# Editing a minibinder against a bacterial DUF5618 domain-containing protein

Target, a bacterial DUF5618 domain-containing protein (possibly one domain of it): MKELVRYLDNAKELLRKSPIEGNHYTDEKYVKSACGVAYLGVLKAIEEHLLKKGLTKKELPKKVEEYRNALQKYVSVHNGKLLKEFDDLYDELHIAGYYRGLLHRVDIVKGALKSAEEFIEELK

Starting binder, 63 residues: MTRREWLEKKLREALAEADPDDRAVLENLLDSVEDLDDDDDDDDDTFEFTFDMAQDFVPEILQ

The predicted pose of the binder on its target:
Amino acid sequence: MKELVRYLDNAKELLRKSPIEGNHYTDEKYVKSACGVAYLGVLKAIEEHLLKKGLTKKELPKKVEEYRNALQKYVSVHNGKLLKEFDDLYDELHIAGYYRGLLHRVDIVKGALKSAEEFIEELK
Amino acid sequence: MTRREWLEKKLREALAEADPDDRAVLENLLDSVEDLDDDDDDDDDTFEFTFDMAQDFVPEILQ
Repeated sequence: MKELVRYLDNAKELLRKSPIEGNHYTDEKYVKSACGVAYLGVLKAIEEHLLKKGLTKKELPKKVEEYRNALQKYVSVHNGKLLKEFDDLYDELHIAGYYRGLLHRVDIVKGALKSAEEFIEELK
Repeated sequence: MTRREWLEKKLREALAEADPDDRAVLENLLDSVEDLDDDDDDDDDTFEFTFDMAQDFVPEILQ
């Protein structure tokens, strides 16, 4: 349940556990997990919005392309802005942040989480 | 037992014994798995991502 888990708040909590040296986080475990949790929050927000639009649980997306198609079909109202934001979040949080472990700078990581937060707010 | 059911079971067990440092990630992983379809073991990117995170963050879960 969305309220019980609070994906973005938990992602921020994970980031606070990493030491910072200069302008970068030093504990990769917490940065990667924060990015992963934030991305799961993005997916959850899309799913909650689709349920409000009348989709059933069986109709929810299972592949990244299906999430993209659903945003395009049911949600995007501003020349594909949300679709572009999702693609950016996928690339930054899911791929670069979590799988590749490439995000280290505090401003970059905090900016990515902020973008995820704004995306989620737009879907409310 | 499906991979989804196994992972859900392991996440519940891990959460029950979790250190405070791990609780936030485990709660979100469990929530993601619980939302998945109960009926089929389909290819699911969210499942695979959740499994990868569990394996990377709490490797003991695979015992």

The site is mostly helical and rich in lysine. The binder's second helix lies across target Y7, N10 and V37, with salt bridges to K17 and K44. An acidic binder loop then passes target K58 and K62. The third helix sets binder F49 against target G36, in a pocket lined by Y39, L40, H94, Y98 and Y99.

All structures here are computed rather than measured, and every effect on binding is a prediction drawn from them. Edits always refer to binder residues.

## Variant 1: F49->V + M53->A

This pair is predicted to destabilize the complex severely relative to the start. F49 fills the pocket, while M53 rests on target G36 and Y98. Shortening both probably removes too much packing, though the variant cannot be placed reliably enough to inspect.

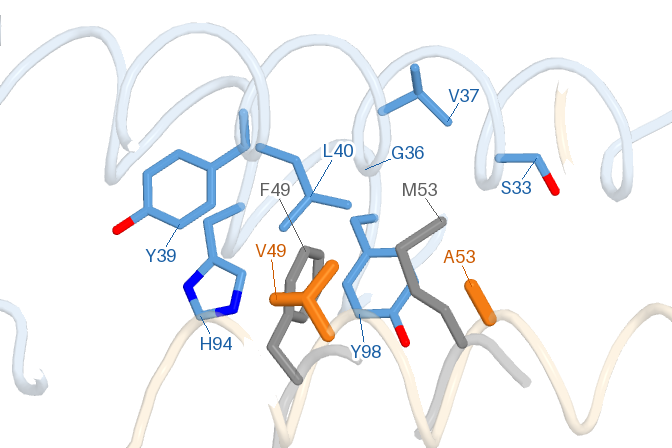
F49->V + M53->A near target G36, L40 and Y98, with old side chains gray, new ones orange and target residues blue. In every panel, a dashed line is a polar contact in that particular model; only those that persist from model to model count as bonds in the text.

## Variant 2: D31->L + F49->W

The calculation strongly disfavors these edits. Leucine cannot reproduce D31's hydrogen bond to target Y7 or its salt bridge to K44, and tryptophan may overfill the pocket. With no dependable pose, either explanation remains possible.

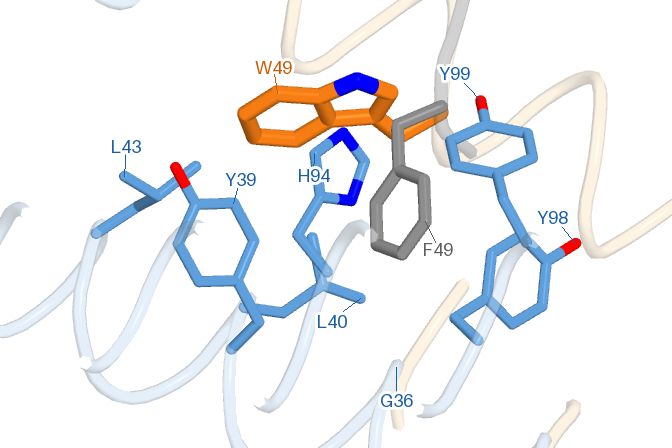
F49->W among target G36, Y39, L40, H94 and Y98.

## Variant 3: L29->A + D35->T

The variant is predicted to bind more weakly than the start. Threonine gives up D35's salt bridge to target K44 and backbone hydrogen bond to K57, while alanine loses L29's glancing contact with target L40. The binder loop also trades a salt bridge to target K58 for one to K62. Either edit could carry the cost.

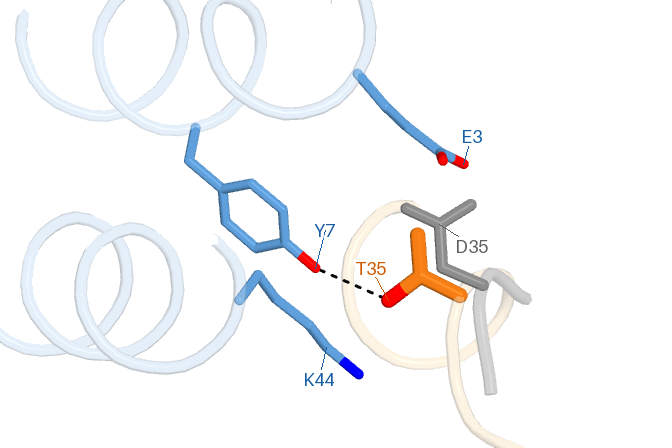
D35->T near target Y7 and K44, with the old binder laid onto the new pose.

## Variant 4: D43->E + D44->Q

Predicted binding is essentially unchanged. Q44 lies against target K62 as D44 does, and position 43 stays at the fringe. Binder D45 loses its salt bridge to target K63, suggesting that not every charge pair here is needed.

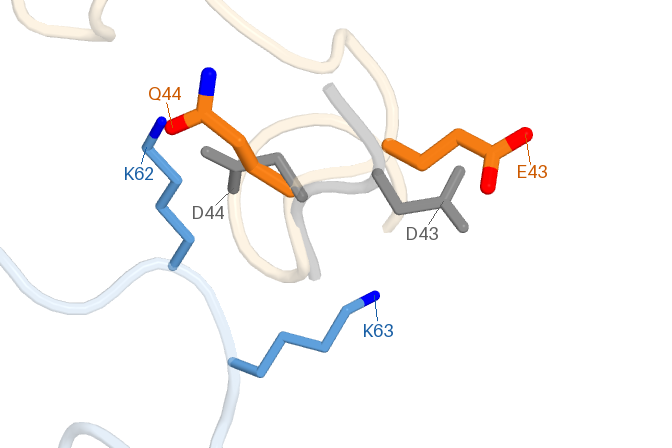
D43->E + D44->Q beside target K62 and K63.

## Variant 5: D35->T + D52->H

The calculation neither favors nor disfavors this pair, so the start remains the running best. Target K44 loses its salt bridges to binder D31 and D35 but gains hydrogen bonds with T35 and the S32 backbone. H52 stays against target Y99 while its side-chain hydrogen bond moves to Y98. These exchanges may roughly balance.

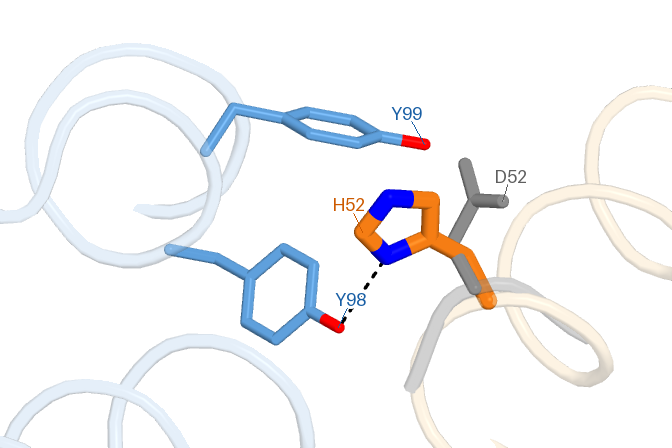
D52->H beside target Y98 and Y99.

## Variant 6: N28->S + F49->H

Together these edits are predicted to stabilize the complex greatly, and both enter the running best. H49 keeps a flat ring in the pocket and adds hydrogen bonds to target H94 and the G36 backbone, so it may satisfy polar groups that phenylalanine cannot. S28 preserves asparagine's packing against target Y7 and V37 and its hydrogen bond to N10, with less bulk.

Nearby, binder A24 now reaches target L14, binder E27 bonds to target N10, and binder D31 bonds to the target K2 backbone. The second helix may be seating better, but the gain cannot be assigned to one edit.

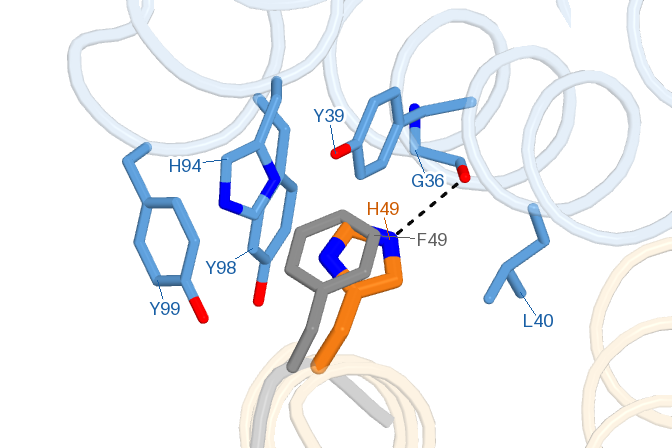
F49->H among target G36, L40, H94 and Y98.

## Variant 7: A24->V + D56->W

Against the new running best, this variant is predicted to bind more weakly. V24 adds contact with target E13 but loses A24's backbone hydrogen bond to N10. W56 leans on target K32 and Y98 in place of D56's hydrogen bond to Y98. Binder E27 and D31 also lose their newly gained bonds, and the extra packing apparently fails to compensate.

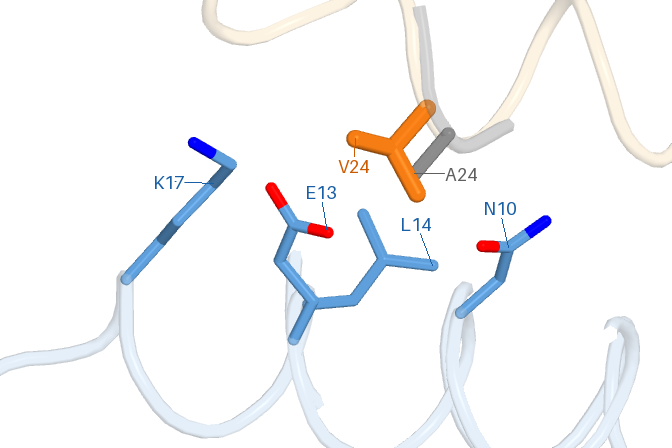
A24->V near target N10, E13 and L14.

## Variant 8: D44->H + F57->L

The predicted stability of the complex holds steady, and neither edit is kept. H44 still rests on target K62, whereas L57 retains little of F57's packing against target K29, K32, S33 and Y98. Binder H49 also loses its hydrogen bond to target H94. The contacts do not explain why these losses cost so little.

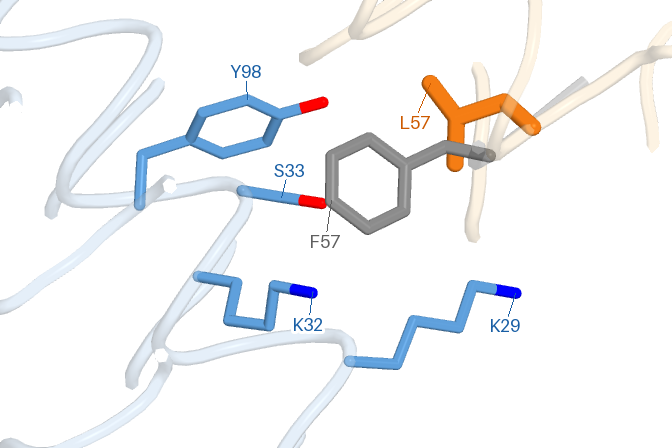
F57->L near target K29, K32, S33 and Y98.

## Variant 9: E27->G + L29->A

This combination is disfavored by the calculation. Glycine removes E27's salt bridges to target K2 and R6 and its hydrogen bond to N10, and binder D31 lets go of target Y7. Glycine may also loosen the helix. L29 only grazes target L40, but its replacement also appears in variant 3, so it may help support the binder's own fold.

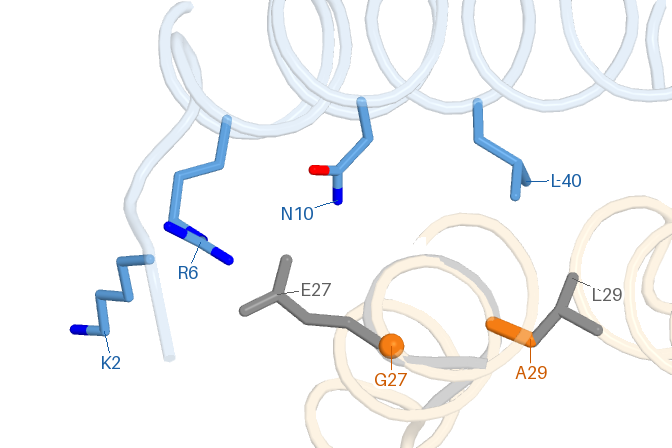
E27->G + L29->A near target K2, R6, N10 and L40.

## Variant 10: E27->Y + D56->I

Much weaker binding is predicted. Y27 merely brushes target N10, without the salt bridges to K2 and R6, and I56 cannot make D56's hydrogen bond to target Y98. Binder H49 and D52 lose hydrogen bonds too. Uncharged bulk seems a poor substitute for at least one of these carboxylates.

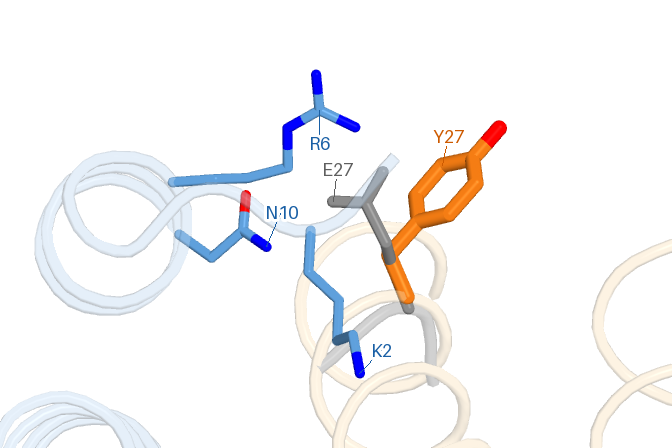
E27->Y beside target K2, R6 and N10.

## Variant 11: V25->A + S32->W

The variant is predicted to bind more tightly and becomes the running best, carrying both edits forward. Where S32 packs only against target L40, tryptophan spreads across Y7, L40, L43, K44 and E47, keeping the backbone hydrogen bond to Y7. Its broad ring suits the leucines and the aliphatic stems of the charged residues. A25 touches target L14 just as valine does, making W32 the likelier contributor, although the pair does not isolate it.

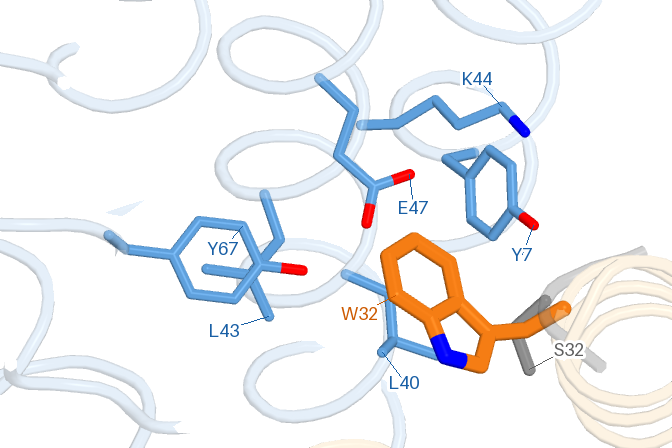
S32->W among target Y7, L40, L43, K44 and E47.

## Variant 12: D21->G + S28->D

These edits are predicted to destabilize the complex markedly. Glycine loses D21's salt bridge to target K17 and most of its packing against K17 and Y30. D28 keeps the hydrogen bond to target N10 and even adds a salt bridge to R6. The lost anchor, the cost of partly burying a carboxylate, or both may outweigh that addition.

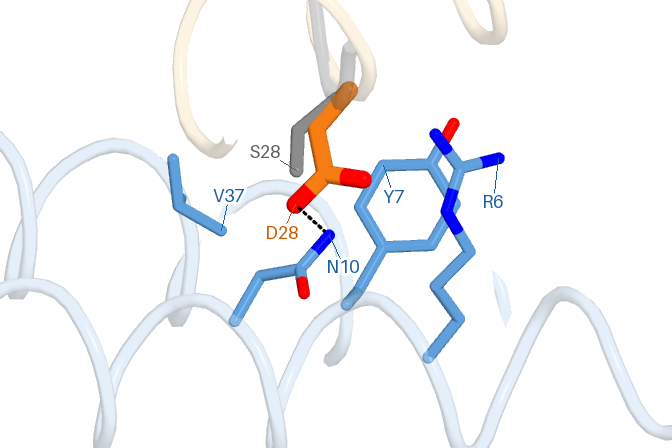
S28->D near target R6, Y7, N10 and V37.

## Variant 13: D39->M + D40->G

The calculation is indifferent to this pair, and the running best stands. Neither loop position holds a lasting contact with the target before or after, which probably explains why both charges can go.

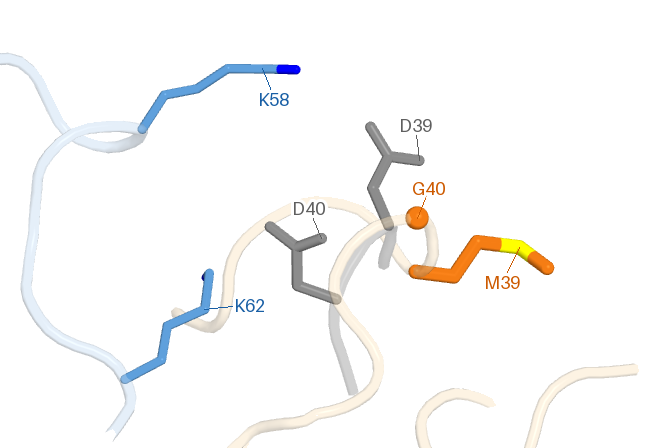
D39->M + D40->G with target K58 and K62.

## Variant 14: S28->Y + D35->G

This variant is heavily disfavored by the calculation. It has no trustworthy pose, so only the old contacts guide us. Tyrosine may not fit where S28 meets target Y7, N10 and V37, and glycine cannot make D35's salt bridges to target K44 and K57.

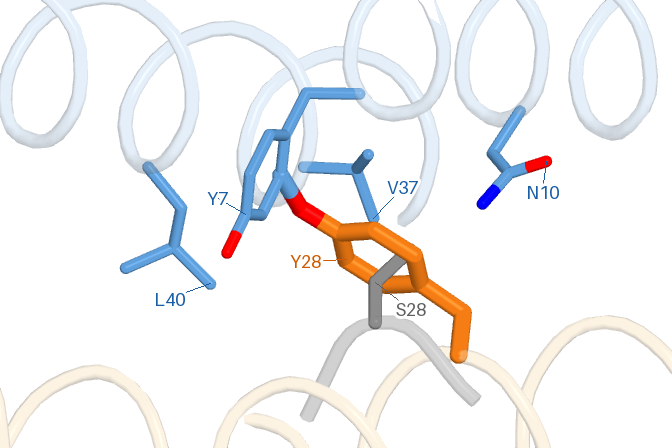
S28->Y near target Y7, N10, V37 and L40.

## Variant 15: W32->S + D56->E

The pair is predicted to destabilize the complex. Returning to serine shrinks the packing at position 32 to target L40 alone, and binder T46 loses contact with target Y67. E56 keeps the hydrogen bond to target Y98 and adds a salt bridge to target K32. Since that edit looks benign, the result supports the inference that W32 matters.

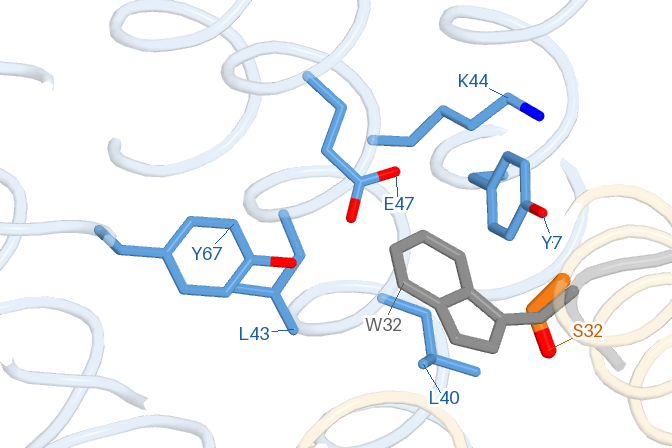
W32->S among target Y7, L40, L43, K44 and Y67.

## Variant 16: D31->E + D39->M

Binding is predicted to stay about the same, and the edits are not retained. E31 exchanges aspartate's contacts with target Y7 for a salt bridge to R6, perhaps an even trade. Both acids sit close to the like charge of target E3. M39 again makes no steady contact.

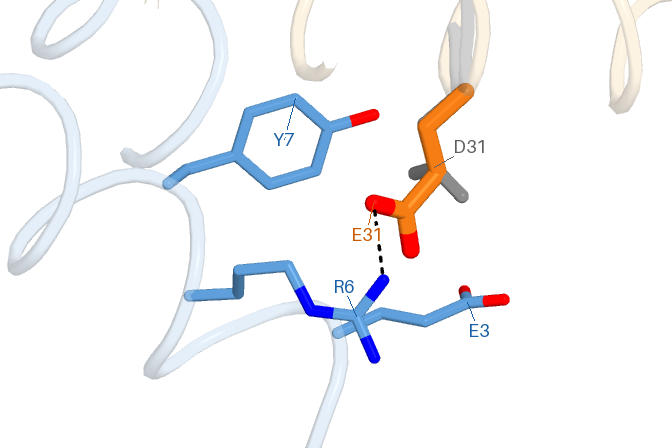
D31->E beside target E3, R6 and Y7.

## Variant 17: S28->Q + D44->W

This variant is predicted to bind far more weakly. Q28 touches target R6, Y7, N10 and V37 but lacks serine's hydrogen bond to N10. W44 stays against target K62, while salt bridges to target K57 and K63 disappear elsewhere. Position 44 accepts glutamine and histidine in earlier variants, so crowding at 28 is the likelier cause, though tryptophan could also disturb the loop.

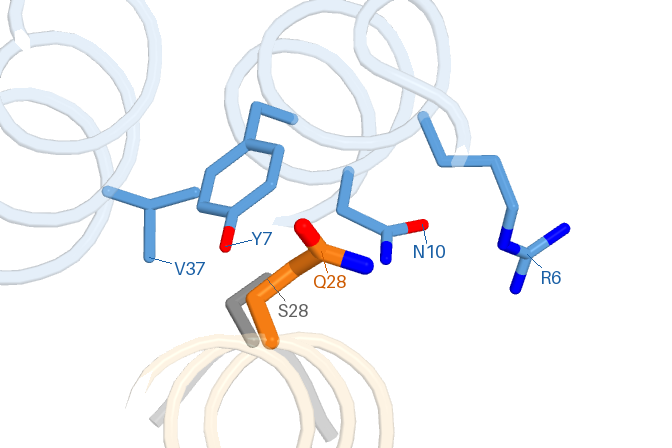
S28->Q near target R6, Y7, N10 and V37.

## What this target wants from a binder

The overall best design carries V25->A + N28->S + S32->W + F49->H and is predicted to bind far more tightly than the start, with a confidently modeled interface.

Final binder: MTRREWLEKKLREALAEADPDDRAALESLLDWVEDLDDDDDDDDDTFEHTFDMAQDFVPEILQ

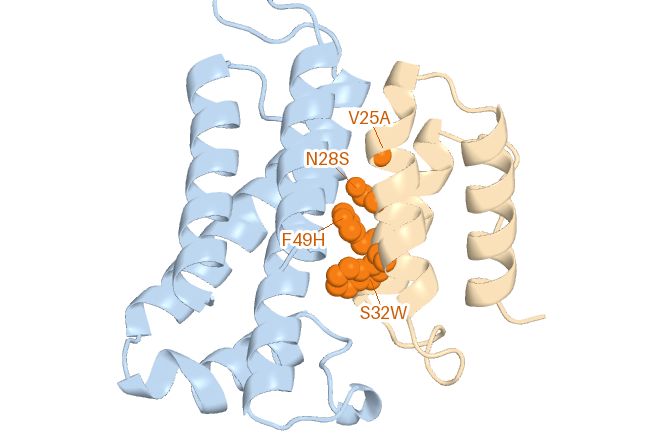
The whole final complex, with the target pale blue, the binder pale orange and side chains that differ from the start as orange spheres.

The predictions favor an interface carried by the binder's second and third helices, although paired edits make each positional preference an inference. They favor histidine at 49, a modest polar ring that bonds to the target G36 backbone, with M53 packing alongside. At 32 they favor a broad aromatic covering target L40 and L43. At 28 they favor a small hydrogen-bonding residue facing target N10: variants replacing serine with aspartate, tyrosine or glutamine are all strongly disfavored.

Around this core, the favored design keeps acids at binder 21, 27 and 35, facing target K17, R6 and K44/K57 respectively, and another at 56 bonding to target Y98. Binder loop positions 39, 40, 43 and 44 tolerate several substitutions without predicted gain.

The calculations argue against shrinking 49 and 53 together, enlarging 28, or exchanging those anchoring acids for glycine or uncharged bulk. Tryptophan at 49 and alanine at 29 also warrant caution, since both appear only in variants predicted to bind more weakly.